Student: The target is a cupin from Corynebacterium, possibly one domain of the protein, and the site spans several strands and neighbouring loops. The binder is a nanobody.

Target sequence: MADWTYIDGLADAHPGIEKTNYEIPRTDIKQAKPEVDLRGVTDGARVIRLAFRDGDVMPDHHAAAPILIMGQTGTVDISVEGADAPVTVTPGTGLHIGAKITHSLTALESATVTLLVLD

Starting nanobody: QVQLQESGGGLVQAGGSLRLSCAASGGTFSISAMGWFRQAPGKEREFVAASSLVLGITYYADSVRGRFTISRDNAKNTVYLEMNSLKPEDTAVYYCAAGTDKNGLKFLPKEYDFWGQGTQVTVSS

Co-folded model of the target and the binder:
Amino acid sequence: MADWTYIDGLADAHPGIEKTNYEIPRTDIKQAKPEVDLRGVTDGARVIRLAFRDGDVMPDHHAAAPILIMGQTGTVDISVEGADAPVTVTPGTGLHIGAKITHSLTALESATVTLLVLD
Amino acid sequence: QVQLQESGGGLVQAGGSLRLSCAASGGTFSISAMGWFRQAPGKEREFVAASSLVLGITYYADSVRGRFTISRDNAKNTVYLEMNSLKPEDTAVYYCAAGTDKNGLKFLPKEYDFWGQGTQVTVSS
Repeated sequence: MADWTYIDGLADAHPGIEKTNYEIPRTDIKQAKPEVDLRGVTDGARVIRLAFRDGDVMPDHHAAAPILIMGQTGTVDISVEGADAPVTVTPGTGLHIGAKITHSLTALESATVTLLVLD
Repeated sequence: QVQLQESGGGLVQAGGSLRLSCAASGGTFSISAMGWFRQAPGKEREFVAASSLVLGITYYADSVRGRFTISRDNAKNTVYLEMNSLKPEDTAVYYCAAGTDKNGLKFLPKEYDFWGQGTQVTVSS
């Protein structure tokens, strides 16, 4: 078993066209969802790239394990069950969320975050 | 070939609880996600809940969040839907679905490759 794992592409932008056209409503979950991409599995973590166009939403979800969300590019707001206000995540910041706690993410601009599922 | 079999449907009073099961068999190692949809008479099949096995996350339709819980038993290749605080509008045929695409959250029926036969849930007032 190797003692290390290289993981690339964590800051890669959403491959789709930015949605600046009023003809495609932001509430259409098929049209407004981020790219969700498994980048690697290591001992104790799944490493997932979440790439958002401006205004994309990852709707309410949870993991069975704790998670760590780390900003890579741009700005996202994270709404967490039980919190009074969203938490803003930018490059160089992160948010740990306990197991089974429901949360959602909304991009305030084109953005990429790393989601670690700590299982 | 993946095959899905639902069970656990039935008649329940409003406010009650029910647990659905979906057992997967066949080439199940290719399954990346399992989920539940429902279809009321005269309506389109709509998303209820899903568990992404590959991503390790679980997500729900807004209408069932906080009331329904999806879980799985990987040893048995079985996914469950625990339905609490049931309302008459939850009355529908519930379908289990499985998908093989590793990425993305899957909210649409066309994103799932395999389907069960359905189990009826009826919630009386």

How do they meet?

Tutor: All the structures and binding effects we discuss are computed predictions, and none is measured. Numbering is sequential along each chain, with no antibody scheme. The nanobody's CDR2 lies against target V36, L38 and I48 and the loop histidines H61 and H62. Its CDR3 meets the target stretch from K33 to L38, plus M58 and P59, while framework R65 forms a salt bridge with target D60.

Student: Mutations are always in the nanobody, and each trial is compared with the working design, the best so far. First is V54L in CDR2, where valine only grazes target L38 and R46. Is predicted binding enhanced?

Tutor: No, it is essentially unaltered. Leucine rests against L38 and its backbone hydrogen-bonds to R46, while nanobody T58 adds a hydrogen bond to target H62. These contacts bring no evident advantage, so V54 stays.

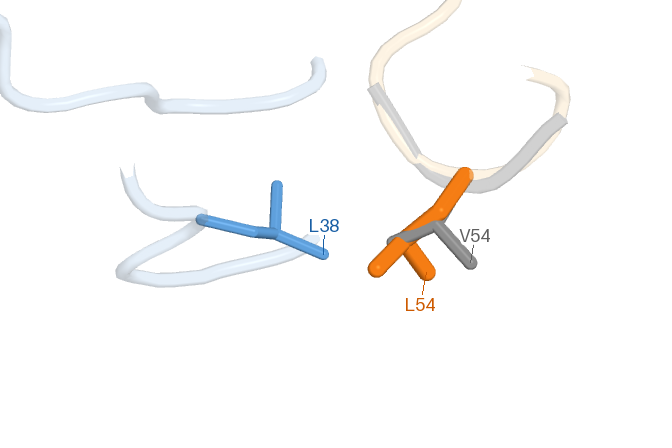
V54L beside target L38, with the old side chain gray, the new one orange and the target blue. Throughout, dashed lines are the polar contacts of just the one model drawn; the text follows the consensus of the predictions, so the two can differ.

Student: Nanobody T58, in CDR2, lies against target H62, and their backbones share a hydrogen bond. Can T58S be regarded as beneficial?

Tutor: Yes, it is predicted to be beneficial, and it joins the working design. Serine keeps both interactions, the pose shifts, and framework Y60 gains a hydrogen bond to H62. Removing threonine's methyl group may let the nanobody settle more comfortably against this loop.

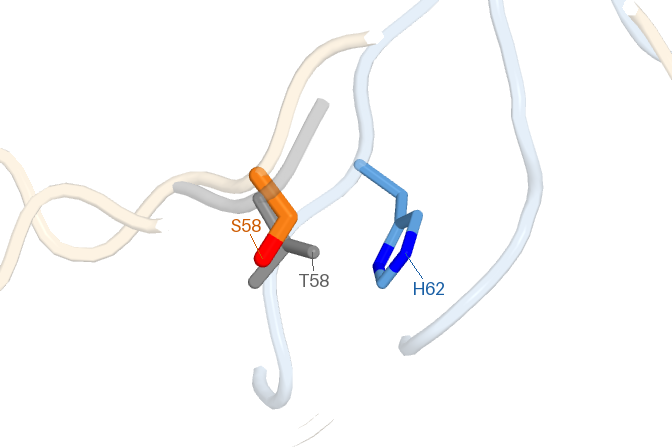
T58S beside target H62.

Student: Next is S58N/F107Y/E111P. S58 pairs with target H62; in CDR3, F107 contacts target I29, K33 and P59, and E111 forms a salt bridge with K33. Does this variant gain or lose affinity?

Tutor: It loses a great deal of predicted affinity and is dropped. No reliable pose emerges. Proline removes a charge and restricts the backbone, which could disturb CDR3, but any of the three mutations might be responsible.

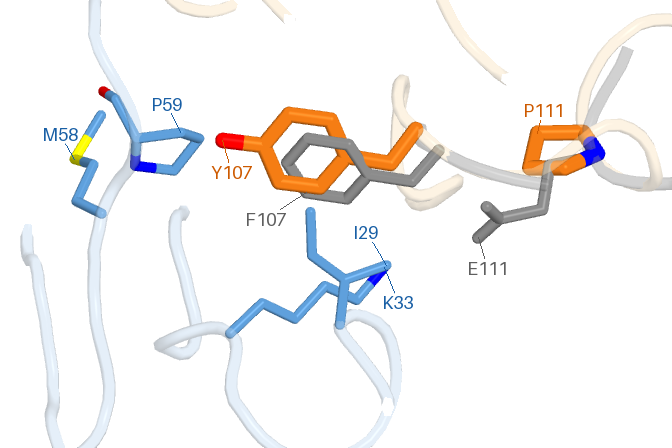
F107Y and E111P overlaid on the earlier pose, with target I29, K33, M58 and P59.

Student: L108 in CDR3 leans on target K30. Predict the outcome of L108P on complex formation.

Tutor: Complex formation is predicted to be disfavoured, so L108 stays. Proline makes no lasting target contact and the pose shifts, breaking the hydrogen bonds from nanobody L53, Y60 and G104 to target R46, H62 and V36, respectively. It probably reshapes CDR3, with consequences across the interface.

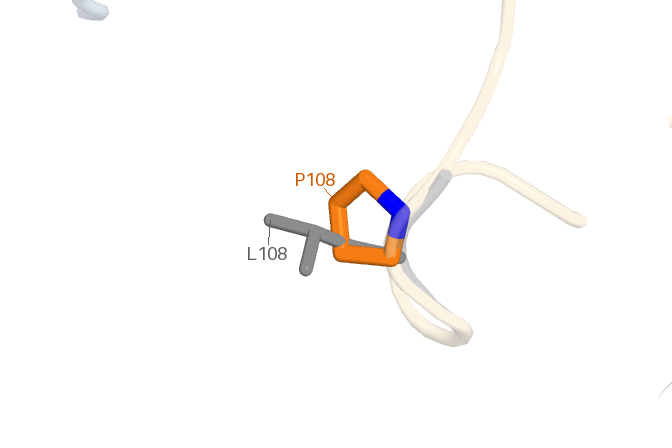
L108P, with the earlier nanobody overlaid on the new pose.

Student: S58 pairs with target H62, CDR3's L105 sits on target V36 and M58, and F107 meets target I29, K33 and P59. What happens if we go with S58N/L105V/F107I?

Tutor: Modelled binding gets much weaker, and we keep none of them. The nanobody adopts a different pose, with I107 against target L38 and R46. N58 only brushes target T20 and V36, and V105 scarcely reaches I48 and M58. The smaller CDR3 side chains may fill their original places poorly, though no mutation is isolated.

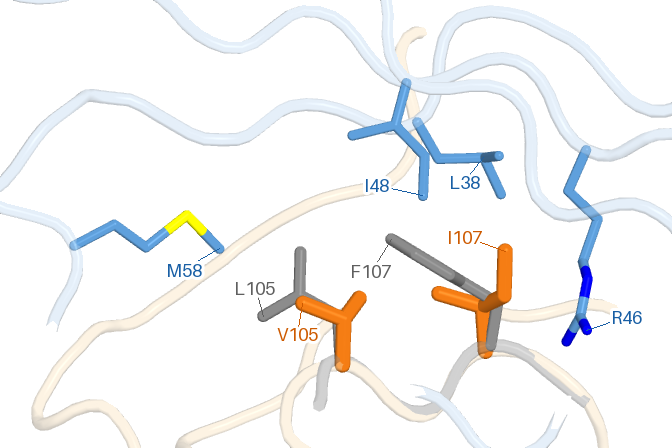
F107I and L105V, with the earlier nanobody overlaid on the new pose near target L38, R46, I48 and M58.

Student: I57 in CDR2 lightly touches target M58, H61, H62, A63 and V117, while G104 in CDR3 bonds backbone to backbone with target V36. Is binding enhanced by I57L/G104N?

Tutor: Yes, predicted binding is enhanced, and both carry forward. In a shifted pose, L57 nestles against target I48 and H61, while N104 only skims V36. Leucine branches farther from the backbone and may fit better here, but this trial cannot divide the credit.

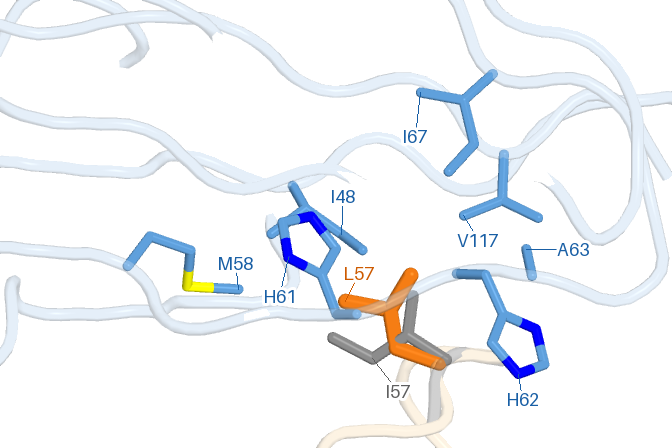
I57L among target I48, M58, H61, H62, A63 and V117.

Student: Nanobody E111 now makes only glancing contact with target T20. Can E111R be regarded as beneficial?

Tutor: No, it is predicted to be severely detrimental, leaving no dependable pose, so E111 stays. That faint contact doesn't explain the loss. Charge reversal might, since target K33, the glutamate's earlier partner, could repel arginine.

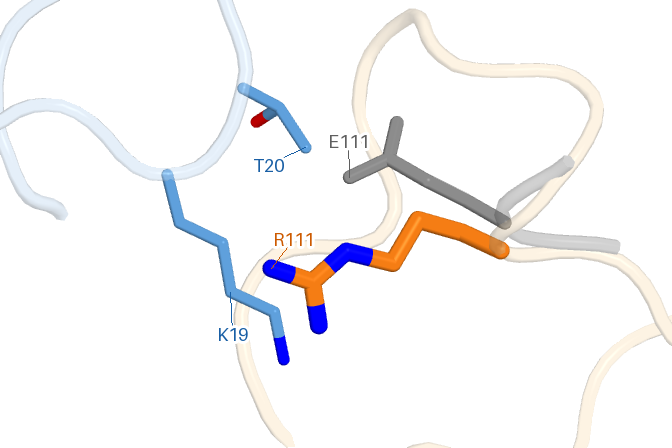
E111R overlaid on the earlier pose, near target K19 and T20.

Student: G56 in CDR2 just reaches target R46, H62, A63, A64 and V117. Tell me whether G56L gains or loses affinity.

Tutor: Neither; computed affinity is about unchanged, and G56 stays. Leucine contacts target R46, V117 and D119 and pairs with the backbone of A64. Other contacts form too, but nanobody L53 and Y60 lose hydrogen bonds to target R46 and D60, and L105 leaves target V36. Gains and losses seem to cancel.

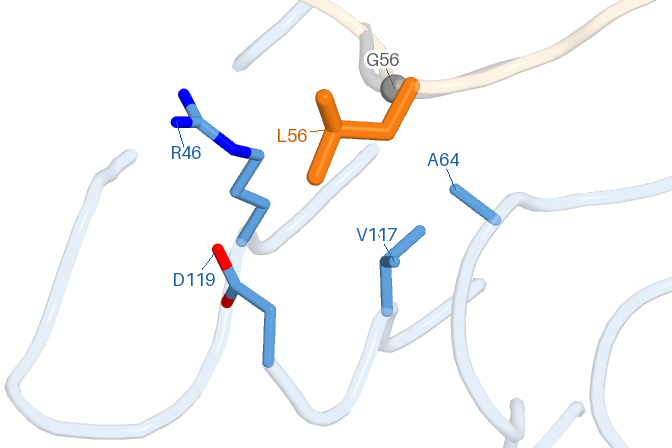
G56L with target R46, A64, V117 and D119.

Student: S58 still pairs with target H62, L105 covers target V36 and M58, and F107 now meets target Y22, K33 and P59. Predict the outcome of S58K/L105I/F107Y.

Tutor: Complex formation is predicted to be strongly disfavoured, so the variant is set aside. Most local contacts survive, and target K33 even gains bonds to nanobody I105 and E111. However, Y107 lacks the Y22 contact, and nanobody L53 and Y60 lose their backbone hydrogen bonds. Those bonds also vanish harmlessly with G56L, so the contacts explain this loss poorly.

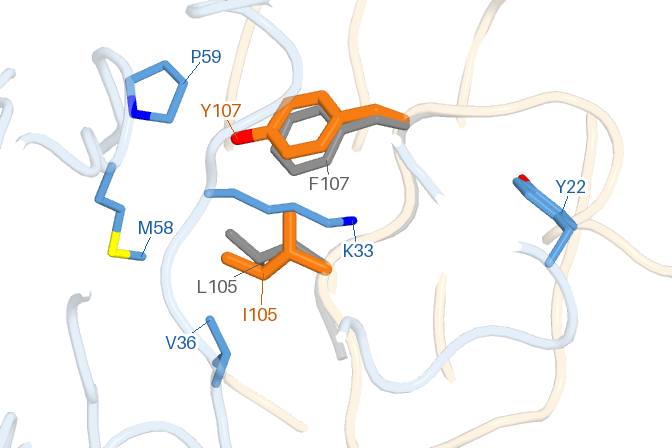
L105I and F107Y with target Y22, K33, V36, M58 and P59.

Student: L55 in CDR2 is tucked against target V36, L38 and I48, and E111 grazes target T20. What happens with L55W/E111Y?

Tutor: Predicted binding gets far weaker, with no trustworthy pose, and both are discarded. Tryptophan may be too bulky for that hydrophobic patch, although losing the charge at 111 could also be the cause.

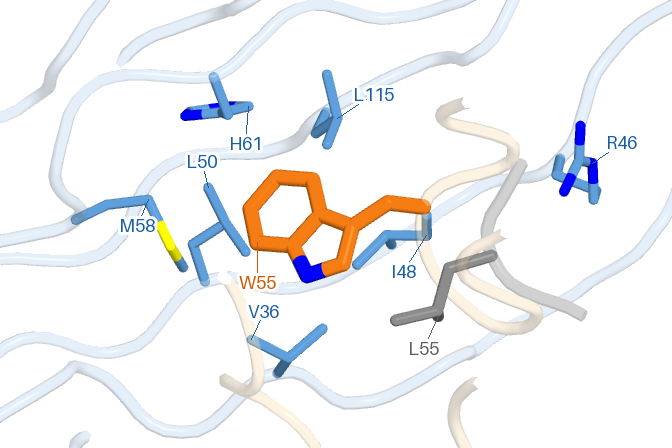
L55W among target V36, R46, I48, M58 and H61.

Student: Now F29S/S32A/N103K. F29 and S32 in CDR1 have no persistent target contact, and N103 in CDR3 only brushes target V36, D37 and L38. Is binding enhanced?

Tutor: Yes, it is predicted to be enhanced, and all three enter the working design. K103 forms a salt bridge with target E35 and lies along D37. As the pose shifts, nanobody L55 reaches D37 and N104 pairs with the backbone of target V36, which L105 releases. A positive charge beside two acidic residues is a plausible explanation, though S29 and A32, still out of contact, could act indirectly.

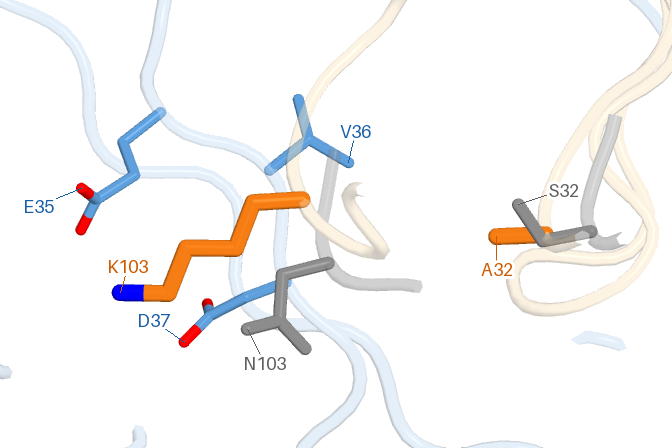
N103K and S32A, with target E35, V36 and D37.

Student: The backbone of L53 in CDR2 hydrogen-bonds to target R46. Is L53N beneficial?

Tutor: No, it is inconsequential in the prediction, and L53 stays. Asparagine makes the same bond, presumably because a backbone interaction asks little of the side chain.

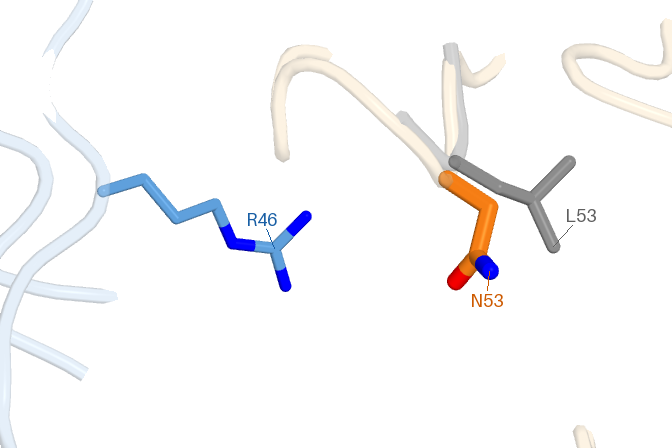
L53N beside target R46.

Student: L57 now rests on target H61 and A63, and S58 keeps its backbone bond to target H62. Does L57I/S58T, restoring the original residues, gain or lose affinity?

Tutor: It loses predicted affinity, so L57 and S58 remain. I57 holds H61 but not A63, T58 keeps the bond and presses on H62, and nanobody L55 loses target D37. This agrees with the earlier preference for serine, leaving isoleucine's share uncertain.

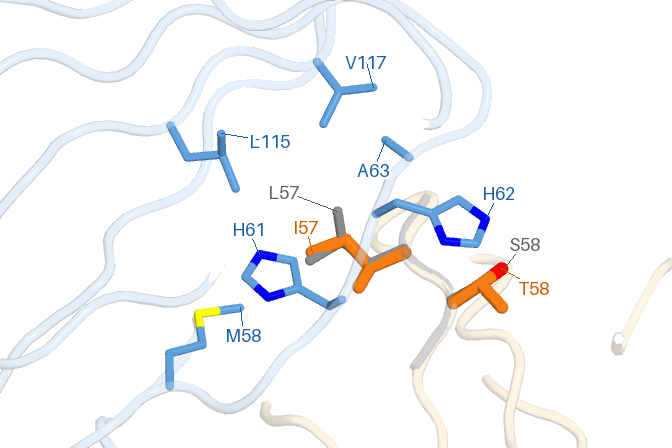
L57I/S58T with target M58, H61, H62, A63, L115 and V117.

Student: L53 bonds to target R46, and K103 engages target E35 and D37. Predict the outcome of L53W/K103Y.

Tutor: Complex formation is predicted to be disfavoured, and neither is kept. W53 only grazes R46 and Y103 only grazes target V36 and D37, although nanobody L108 picks up target I24. Losing the salt bridge probably matters, and tryptophan's bulk may displace the backbone bond that asparagine preserves.

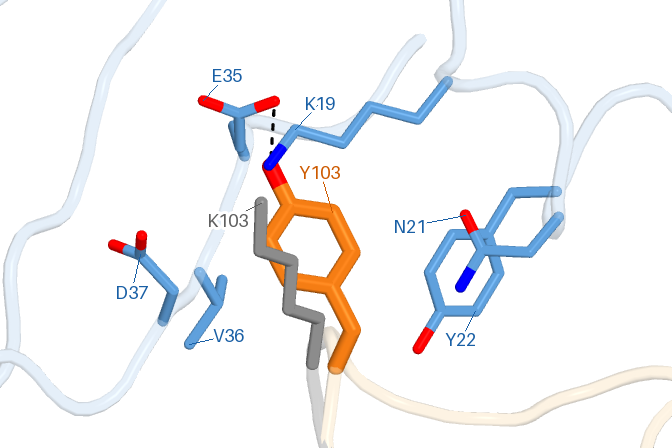
K103Y with target residues including E35, V36 and D37.

Student: L57 and S58 meet the target loop from H61 to A63, while N104 hydrogen-bonds to target V36 through both backbone and side chain. What happens if we go with L57I/S58T/N104G?

Tutor: Modelled binding gets much weaker, so the working design stands. The CDR2 contacts change as with L57I/S58T, G104 keeps only the backbone bond, and nanobody F107 trades target K33 for Y22. The loss is larger than for that pair alone, suggesting that asparagine contributes, through its side-chain bond or by making the loop less flexible.

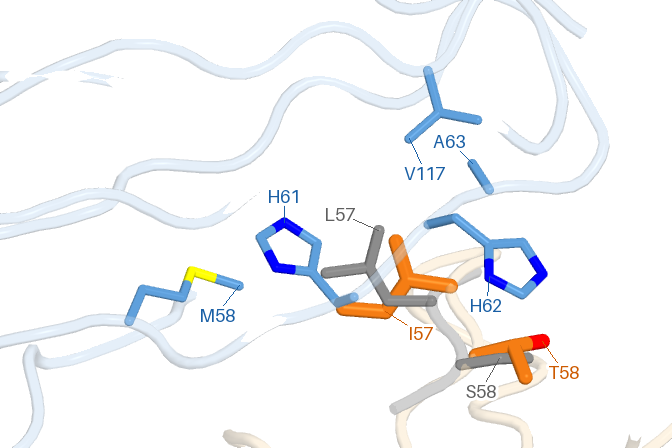
L57I and S58T from this variant, with target M58, H61, H62, A63 and V117.

Student: With S58 paired to target H62, and K103 against target E35 and D37, is binding enhanced by S58L/K103Y?

Tutor: No, predicted binding is diminished, and we drop both. L58 keeps the backbone bond and leans on H62; Y103 contacts D37 but cannot form the salt bridge. Both variants containing K103Y fare worse, which points to the charge, though neither isolates it.

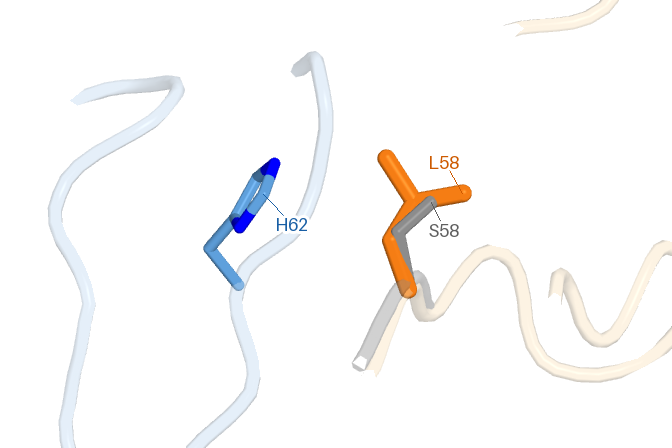
S58L beside target H62.

Student: L57 sits on target H61 and A63, and L105 now on target M58 and P59. Can L57I/L105I be regarded as beneficial?

Tutor: No, it is predicted to be highly detrimental, so both leucines stay. The pose shifts, placing I57 on target V117 and I105 on target V36 and M58. Nanobody K103 takes over the V36 backbone bond from N104 and E111 regains target K33, but V54 and L55 lose target L38 and D37, respectively. Isoleucine is similarly hydrophobic, so shape is the likelier problem.

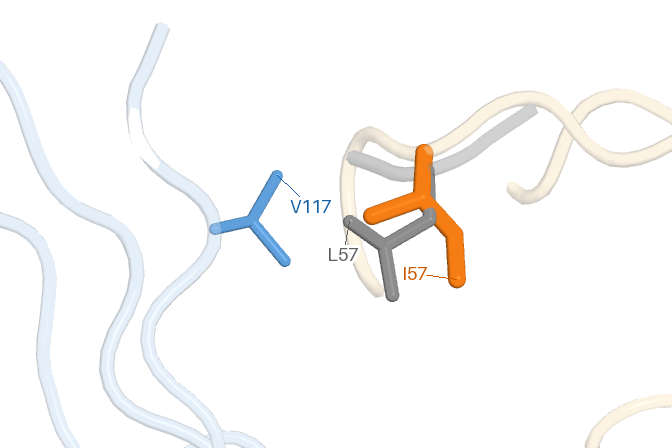
L57I near target V117, with the earlier nanobody overlaid on the new pose.

Student: Which design is best overall?

Tutor: The one carrying F29S/S32A/I57L/T58S/N103K/G104N. It is predicted to bind far better than the starting nanobody, and its interface is modelled with confidence.

Final sequence: QVQLQESGGGLVQAGGSLRLSCAASGGTSSIAAMGWFRQAPGKEREFVAASSLVLGLSYYADSVRGRFTISRDNAKNTVYLEMNSLKPEDTAVYYCAAGTDKKNLKFLPKEYDFWGQGTQVTVSS

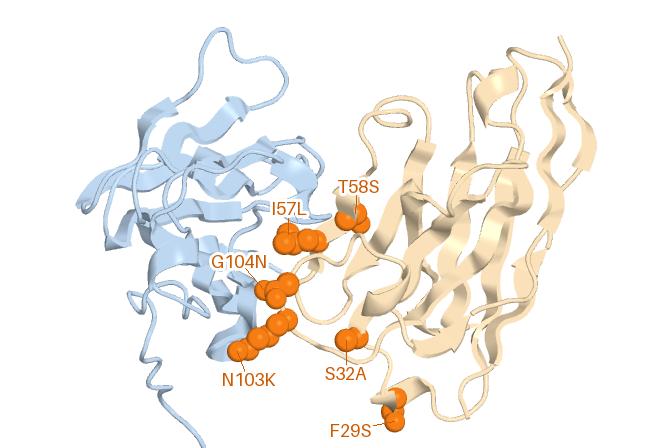
The final complex, with the target pale blue, the nanobody pale orange and the changed side chains as orange spheres.

Student: What does this target want from a binder?

Tutor: The predictions favour hydrophobic packing framed by backbone hydrogen bonds. In CDR2, V54 meets target L38, L55 covers target V36, L38 and I48, and leucine at 57 fits against target H61 and A63. A small serine suits position 58, whose backbone pairs with target H62. Position 53 bonds to target R46 with either leucine or asparagine. Nanobody Y59 and Y60 lie against the two histidines, and R65 pairs with target D60.

In CDR3, they favour lysine at 103 beside target E35 and D37, asparagine at 104 bonding to target V36, leucine at 105 on target M58 and P59, and phenylalanine at 107 against target K33 and P59.

The clearest things to avoid are proline at 108, arginine at 111 and threonine at 58. Combined mutations also argue, less directly, against tryptophan at 55, tyrosine at 103, glycine at 104, replacing F107, and side chains that branch next to the backbone at 57 and 105. Extra contacts alone, as with leucine at 54 or 56, need not improve predicted binding.